The starting design was a nanobody that sat against a largely helical surface of a MarR family transcriptional regulator from Paenibacillus, holding on mainly through its CDR2 and CDR3 loops. Everything described here, structures and outcomes alike, came from a structural model and remains a plausible but untested prediction. Residues are numbered sequentially along each chain, without an antibody numbering scheme.

The target sequence: MTEPNFDKCLYFTVSKLNRTITRIAEEEFSRIGLSPTYAFLLMLVNSTPGITPTELSEKLFVTPSTITRFLDKLEGKGLVRRKGEGKRICVHPTEASAAMQAKLDDAWDALCPRYFELFGEEMCRELSNVAKAAAEKAK

The starting nanobody: DVQLVESGGGVVQPGGSLRLSCVASGYTDDIDGMGWYRQAPGKEREKVAHILNSGLANYADSAKGRFTISRDESKNTVYLQMNSLRPEDTAAYYCRARRLLGLFMYWGQGTLVTVSS

CDR2 lay against the target's Asn46, Pro49, Ala98, Gln101 and Ala102. The leucines of CDR3 covered a hydrophobic patch that included the target's Phe40, Leu44, Trp108 and Leu111. The binder's Lys47, Arg96 and Arg98 formed salt bridges with an acidic strip made of Asp105, Asp106 and Asp109. Each mutant was built on the running best, initially this design.

The first mutant was Leu52Ser, in CDR2, where the leucine rested against the target's Gln101. In this binder, the change was predicted to reduce binding sharply. Serine made no lasting contact, and the binder's Leu56 also lost Gln101, suggesting that Leu52 supported its neighbour as well as filling space.

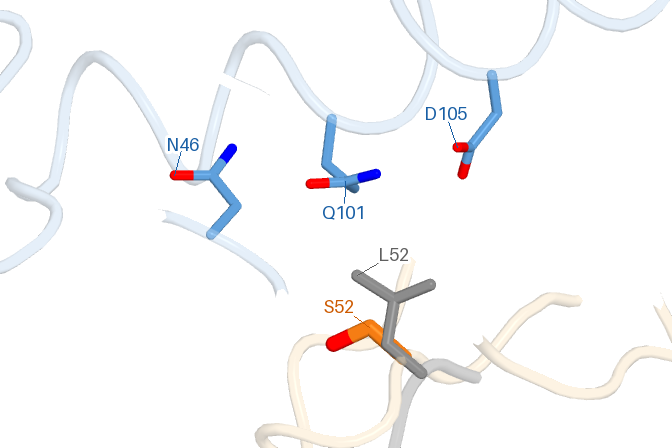
Leu52Ser near the target's Asn46, Gln101 and Asp105, with the old side chain gray, the new one orange and target residues blue. Here and below, any dashes link polar atoms that lie close in one sampled model; the text goes by what most predictions agree on, which may be fewer bonds.

Leu56Ile altered a CDR2 residue that touched the target's Ala98 and Gln101. Following this change, the target was expected to be bound better than by the running best. Isoleucine kept both contacts and added Asn46, perhaps because its earlier branch point fitted the surface more closely. This became the running best.

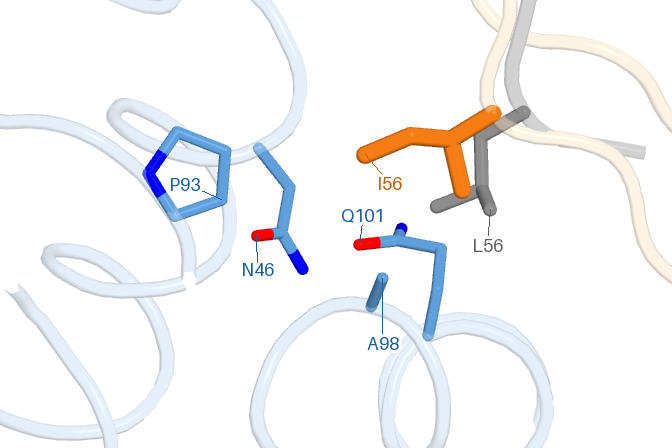
Leu56Ile with the target's Asn46, Pro93, Ala98 and Gln101.

Ile56Met/Phe104Glu replaced that isoleucine together with a CDR3 phenylalanine lying against the target's Phe116, Cys124 and Arg125. Relative to the running best, the pair made a poorer predicted binder. Methionine additionally reached Pro93, while glutamate exchanged the ring's contacts for a salt bridge to Arg125. Lost hydrophobic burial or methionine's flexibility could have been responsible.

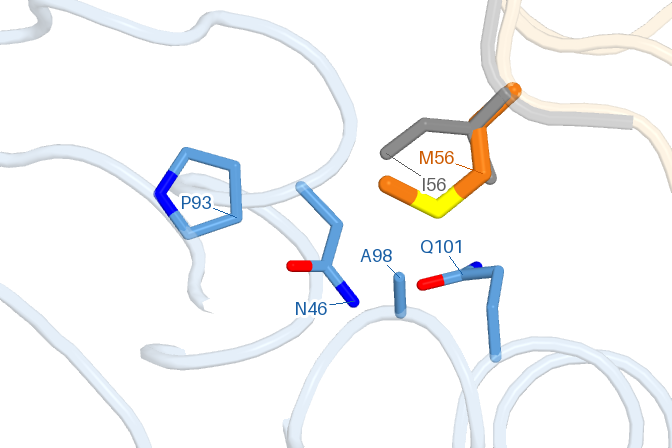
Ile56Met with the target's Asn46, Pro93, Ala98 and Gln101.

Ser54Asp changed a CDR2 serine that hydrogen-bonded to the backbone of the target's Asn46 and touched Pro49. Predicted binding fell steeply, and the model could no longer place the binder reliably. A carboxylate is bulkier than a hydroxyl and normally cannot donate a hydrogen bond, so it probably suited this close approach poorly.

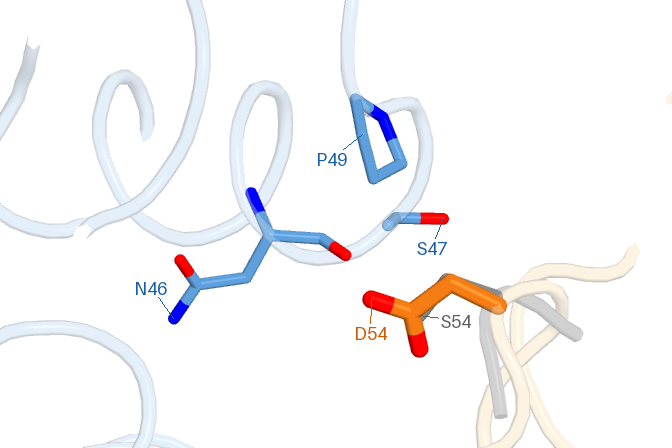
Ser54Asp with the target's Asn46, Ser47 and Pro49.

Leu52Asp put a charge in place of the leucine, which now touched the target's Asn46 and Gln101. Afterwards, the target was expected to be bound far worse than by the running best. No dependable binding arrangement emerged, plausibly because a nonpolar contact had given way to a negative charge near the target's Asp105.

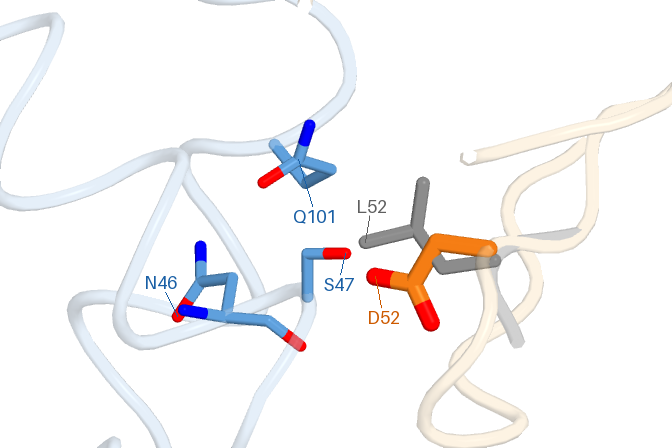
Leu52Asp, laid onto the earlier design's pose, with the target's Asn46, Ser47 and Gln101.

Leu52Phe/Phe104Tyr enlarged both that leucine and the ring beside the target's Phe116, Cys124 and Arg125. Compared with the running best, this made a much poorer binder in the model. Phe52 kept Gln101 but lost Asn46, and Tyr104 lost Cys124. Either larger side chain may have fitted badly.

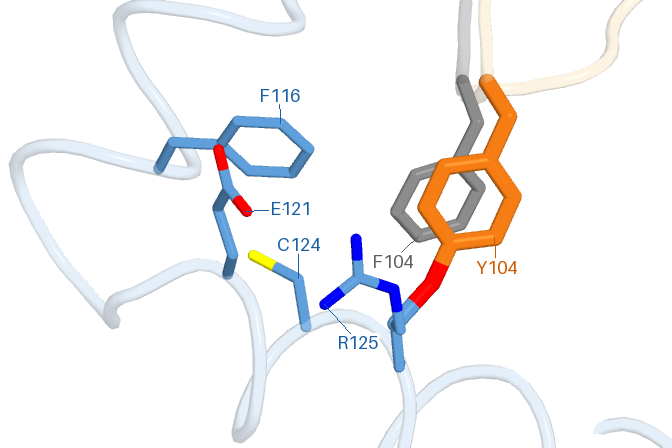
Phe104Tyr with the target's Phe116, Glu121, Cys124 and Arg125.

Leu103Phe changed a CDR3 residue nestled against the target's Leu111, Cys112 and Phe116. In this binder, it left predicted binding about the same. The ring kept those contacts and added Tyr115, so this patch seemed to accept either hydrophobic shape. The running best kept its leucine.

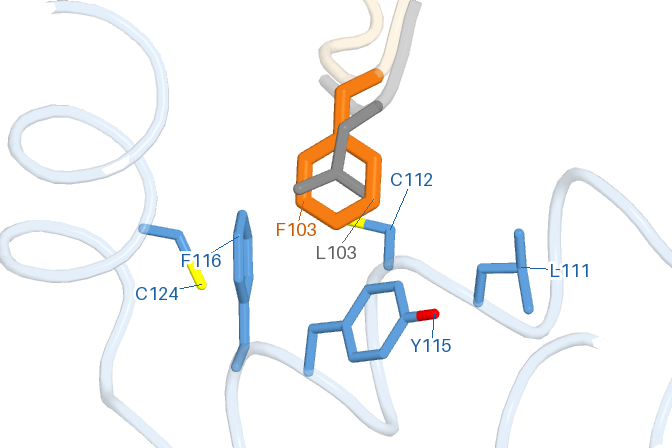
Leu103Phe with the target's Leu111, Cys112, Tyr115, Phe116 and Cys124.

Arg99Asp/Leu101Ile combined CDR3 changes at an arginine with no persistent target contact and a leucine touching the target's Phe40, Met43, Leu44 and Trp108. Following them, the target was expected to be bound better than by the running best. Asp99 only grazed Trp108, and Ile101 retained just Leu44. Elsewhere CDR3 lost contacts, including Arg98's salt bridge to the target's Asp109, while the binder's Leu52 and Ser54 made new ones with Ser47, and its Asn58 hydrogen-bonded to Asp105. The binder may have settled differently, though neither change could be credited alone. Both were carried forward.

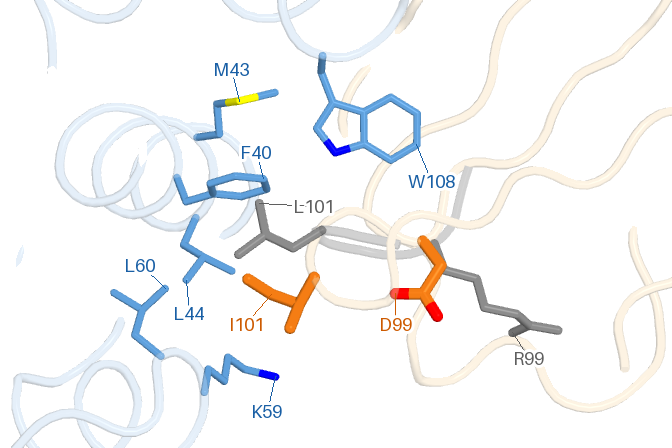
Arg99Asp/Leu101Ile with the target's Phe40, Met43, Leu44, Lys59, Leu60 and Trp108.

Asp99Glu/Met105Ser lengthened the new aspartate and shortened a CDR3 methionine that lay against the target's Trp108 and Cys112. Relative to the running best, the result was a far poorer predicted binder. Glu99 still only skimmed Trp108, serine had no stable partner, and the binder's Leu100 lost Phe40. Removing the methionine's hydrophobic cover was the likelier cause, although it was not tested alone.

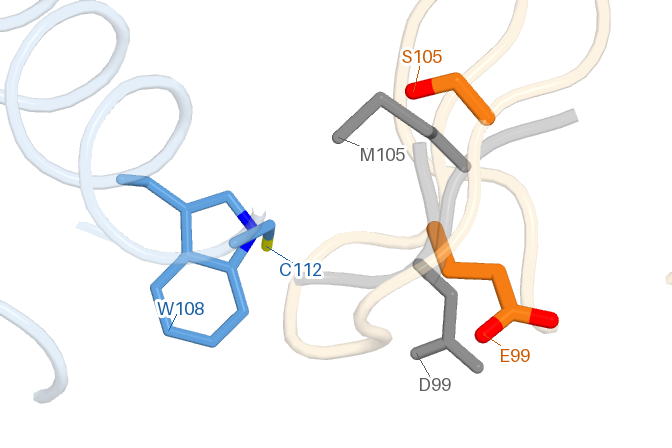
Asp99Glu/Met105Ser with the target's Trp108 and Cys112.

Asp29Ser/Phe104Ile changed a CDR1 residue with no regular target contact and the phenylalanine, which now touched only the target's Arg125. Together they had little effect on computed binding. Ser29 stayed unengaged and Ile104 merely brushed Trp108, suggesting that neither position bore much load in this design. Neither change was kept.

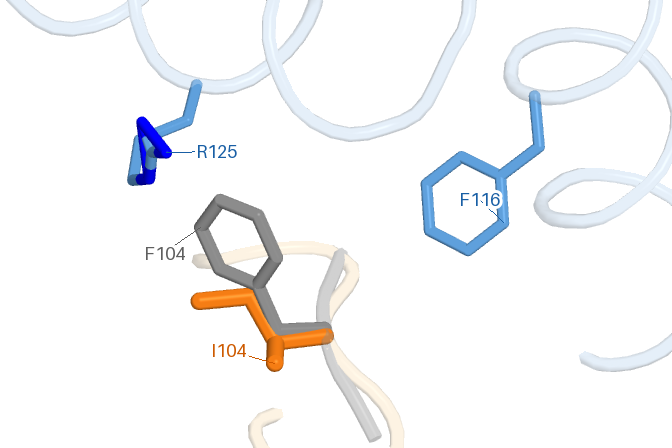
Phe104Ile with the target's Phe116 and Arg125.

Asp32Glu/Ser54Asp altered a CDR1 aspartate in slight contact with the target's Ser47, and the serine fitted against Asn46, Ser47 and Pro49. With both changes, the target was expected to be bound much worse than by the running best. The model found no trustworthy placement, as with Ser54Asp alone, so that change was probably enough to explain the loss.

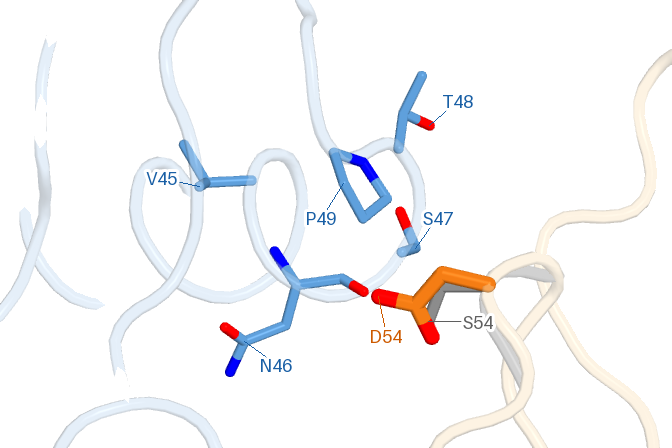
Ser54Asp, laid onto the earlier design's pose, with the target's Val45, Asn46, Ser47, Thr48 and Pro49.

Ile101Leu/Gly102Arg restored leucine where isoleucine touched the target's Leu44, and replaced a neighbouring glycine that had no sustained contact. Relative to the running best, this made a better predicted binder. Leu101 reached both Leu44 and Lys59, the binder's His50 gained a hydrogen bond to Asp105, and its Leu103 gained contact with Leu111. Arg102 found no steady partner, so any contribution was presumably indirect, perhaps through loop shape. This became the running best.

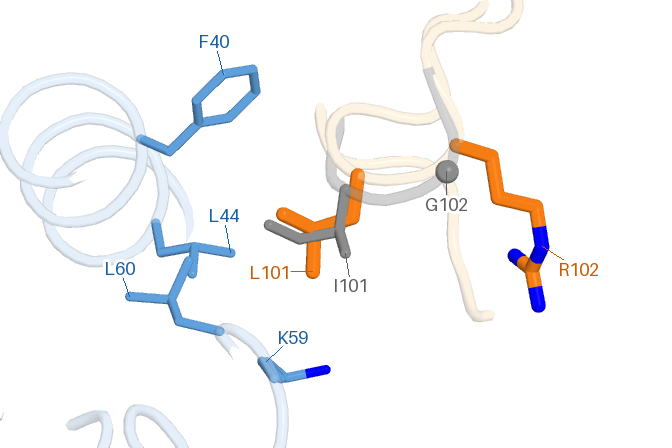
Ile101Leu/Gly102Arg with the target's Phe40, Leu44, Lys59 and Leu60.

Ser54Asn put a neutral amide in place of the serine beside the target's Asn46, Ser47 and Pro49. In this binder, it was predicted to reduce binding greatly. Asparagine kept the hydrogen bond to the Asn46 backbone but lost Ser47, while the binder's Leu52 and Ile56 both lost Asn46. Since aspartate had also fared badly, size seemed to matter here even without a charge.

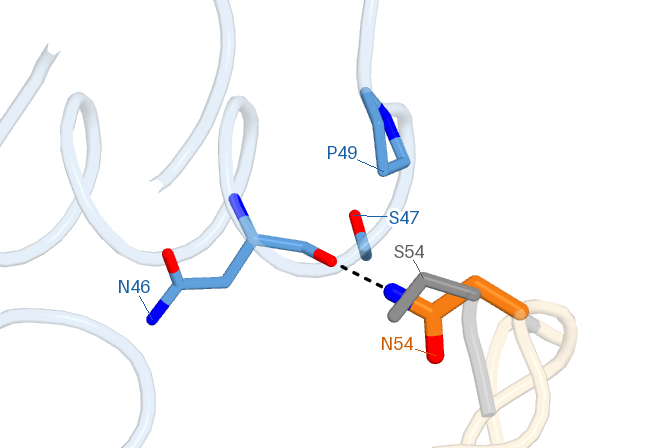
Ser54Asn with the target's Asn46, Ser47 and Pro49.

Asn58Tyr changed a CDR2 residue that touched the target's Ala102 and hydrogen-bonded to Asp105. Following this change, the target was expected to be bound worse than by the running best. Tyrosine kept both interactions and reached Gln101, but the binder's His50 lost its bond to Asp105. The ring may have crowded that polar cluster.

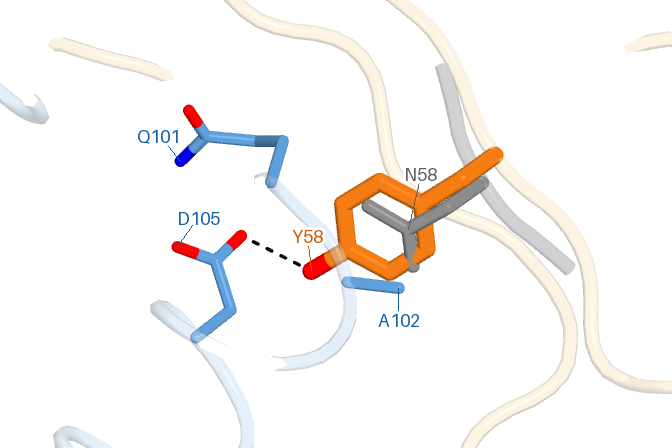
Asn58Tyr with the target's Gln101, Ala102 and Asp105.

Leu52Tyr replaced the leucine seated among the target's Asn46, Ser47 and Gln101. Against the running best, it made a far poorer binder in the model. Tyrosine hydrogen-bonded to Gln101 and Asp105 but gave up Asn46, while the binder's His50 lost Asp105 and its Lys47 switched from Asp106 to Asp105. With smaller, charged and aromatic replacements all faring badly, this site appeared to favor leucine's shape as well as its hydrophobicity.

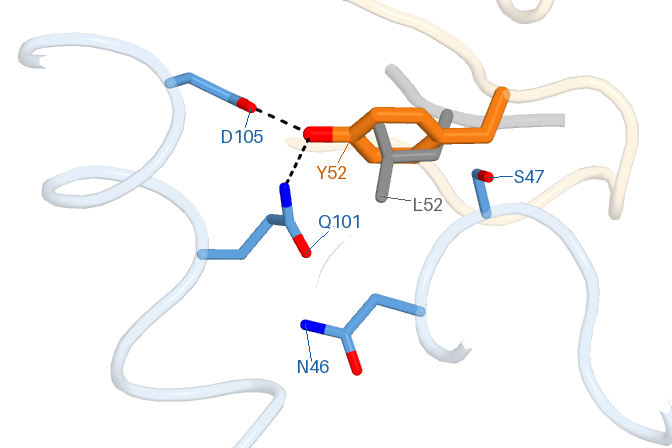
Leu52Tyr with the target's Asn46, Ser47, Gln101 and Asp105.

Leu100Asn/Phe104Tyr changed a CDR3 leucine lying against the target's Phe40, Met43, Leu44 and Trp108, and the phenylalanine, now touching Phe116. In this binder, the pair was predicted to weaken binding severely. Asn100 hydrogen-bonded to Trp108 but lost its packing there and with Leu44, and Tyr104 made only glancing contacts. A polar amide in this hydrophobic patch was a likely cause, though the tyrosine may have shared the blame.

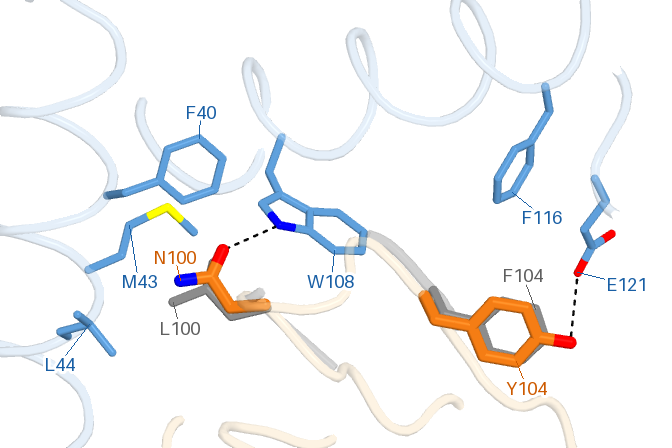
Leu100Asn/Phe104Tyr with the target's Phe40, Met43, Leu44, Trp108, Phe116 and Glu121.

The best design overall carried Leu56Ile/Arg99Asp/Gly102Arg, with position 101 back at leucine. It was predicted to bind far better than the start, and its interface was modelled with confidence.

Its sequence: DVQLVESGGGVVQPGGSLRLSCVASGYTDDIDGMGWYRQAPGKEREKVAHILNSGIANYADSAKGRFTISRDESKNTVYLQMNSLRPEDTAAYYCRARDLLRLFMYWGQGTLVTVSS

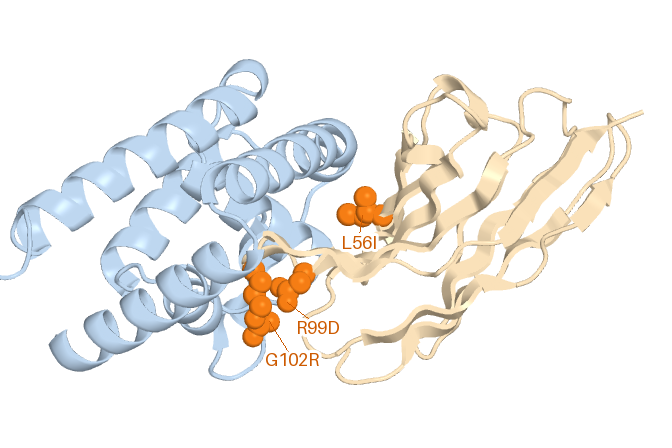
The whole final complex, with the target pale blue, the binder pale orange and side chains that differ from the start shown as orange spheres.

For this target, the predictions favored a closely fitted CDR2: leucine at 52 and isoleucine at 56 against the target's Asn46 and Gln101, and a small serine at 54 bonding to the Asn46 backbone. They favored hydrophobic CDR3 side chains at 100, 101, 103 and 105 over the patch around the target's Leu44, Trp108 and Cys112, with leucine or phenylalanine acceptable at 103. In the best model, the target's acidic strip was met by salt bridges from the binder's Lys47, Arg96 and Arg98, and by hydrogen bonds from Tyr37, His50 and Asn58. Asp99 and Arg102 each arrived alongside another change, so their individual value remained uncertain.

The predictions argued against small, charged or aromatic residues at 52, larger ones at 54, tyrosine at 58 and, less certainly, polar residues at 100 and 105. An added contact was not enough by itself, and was generally disfavored when it came at the expense of the neighbouring fit.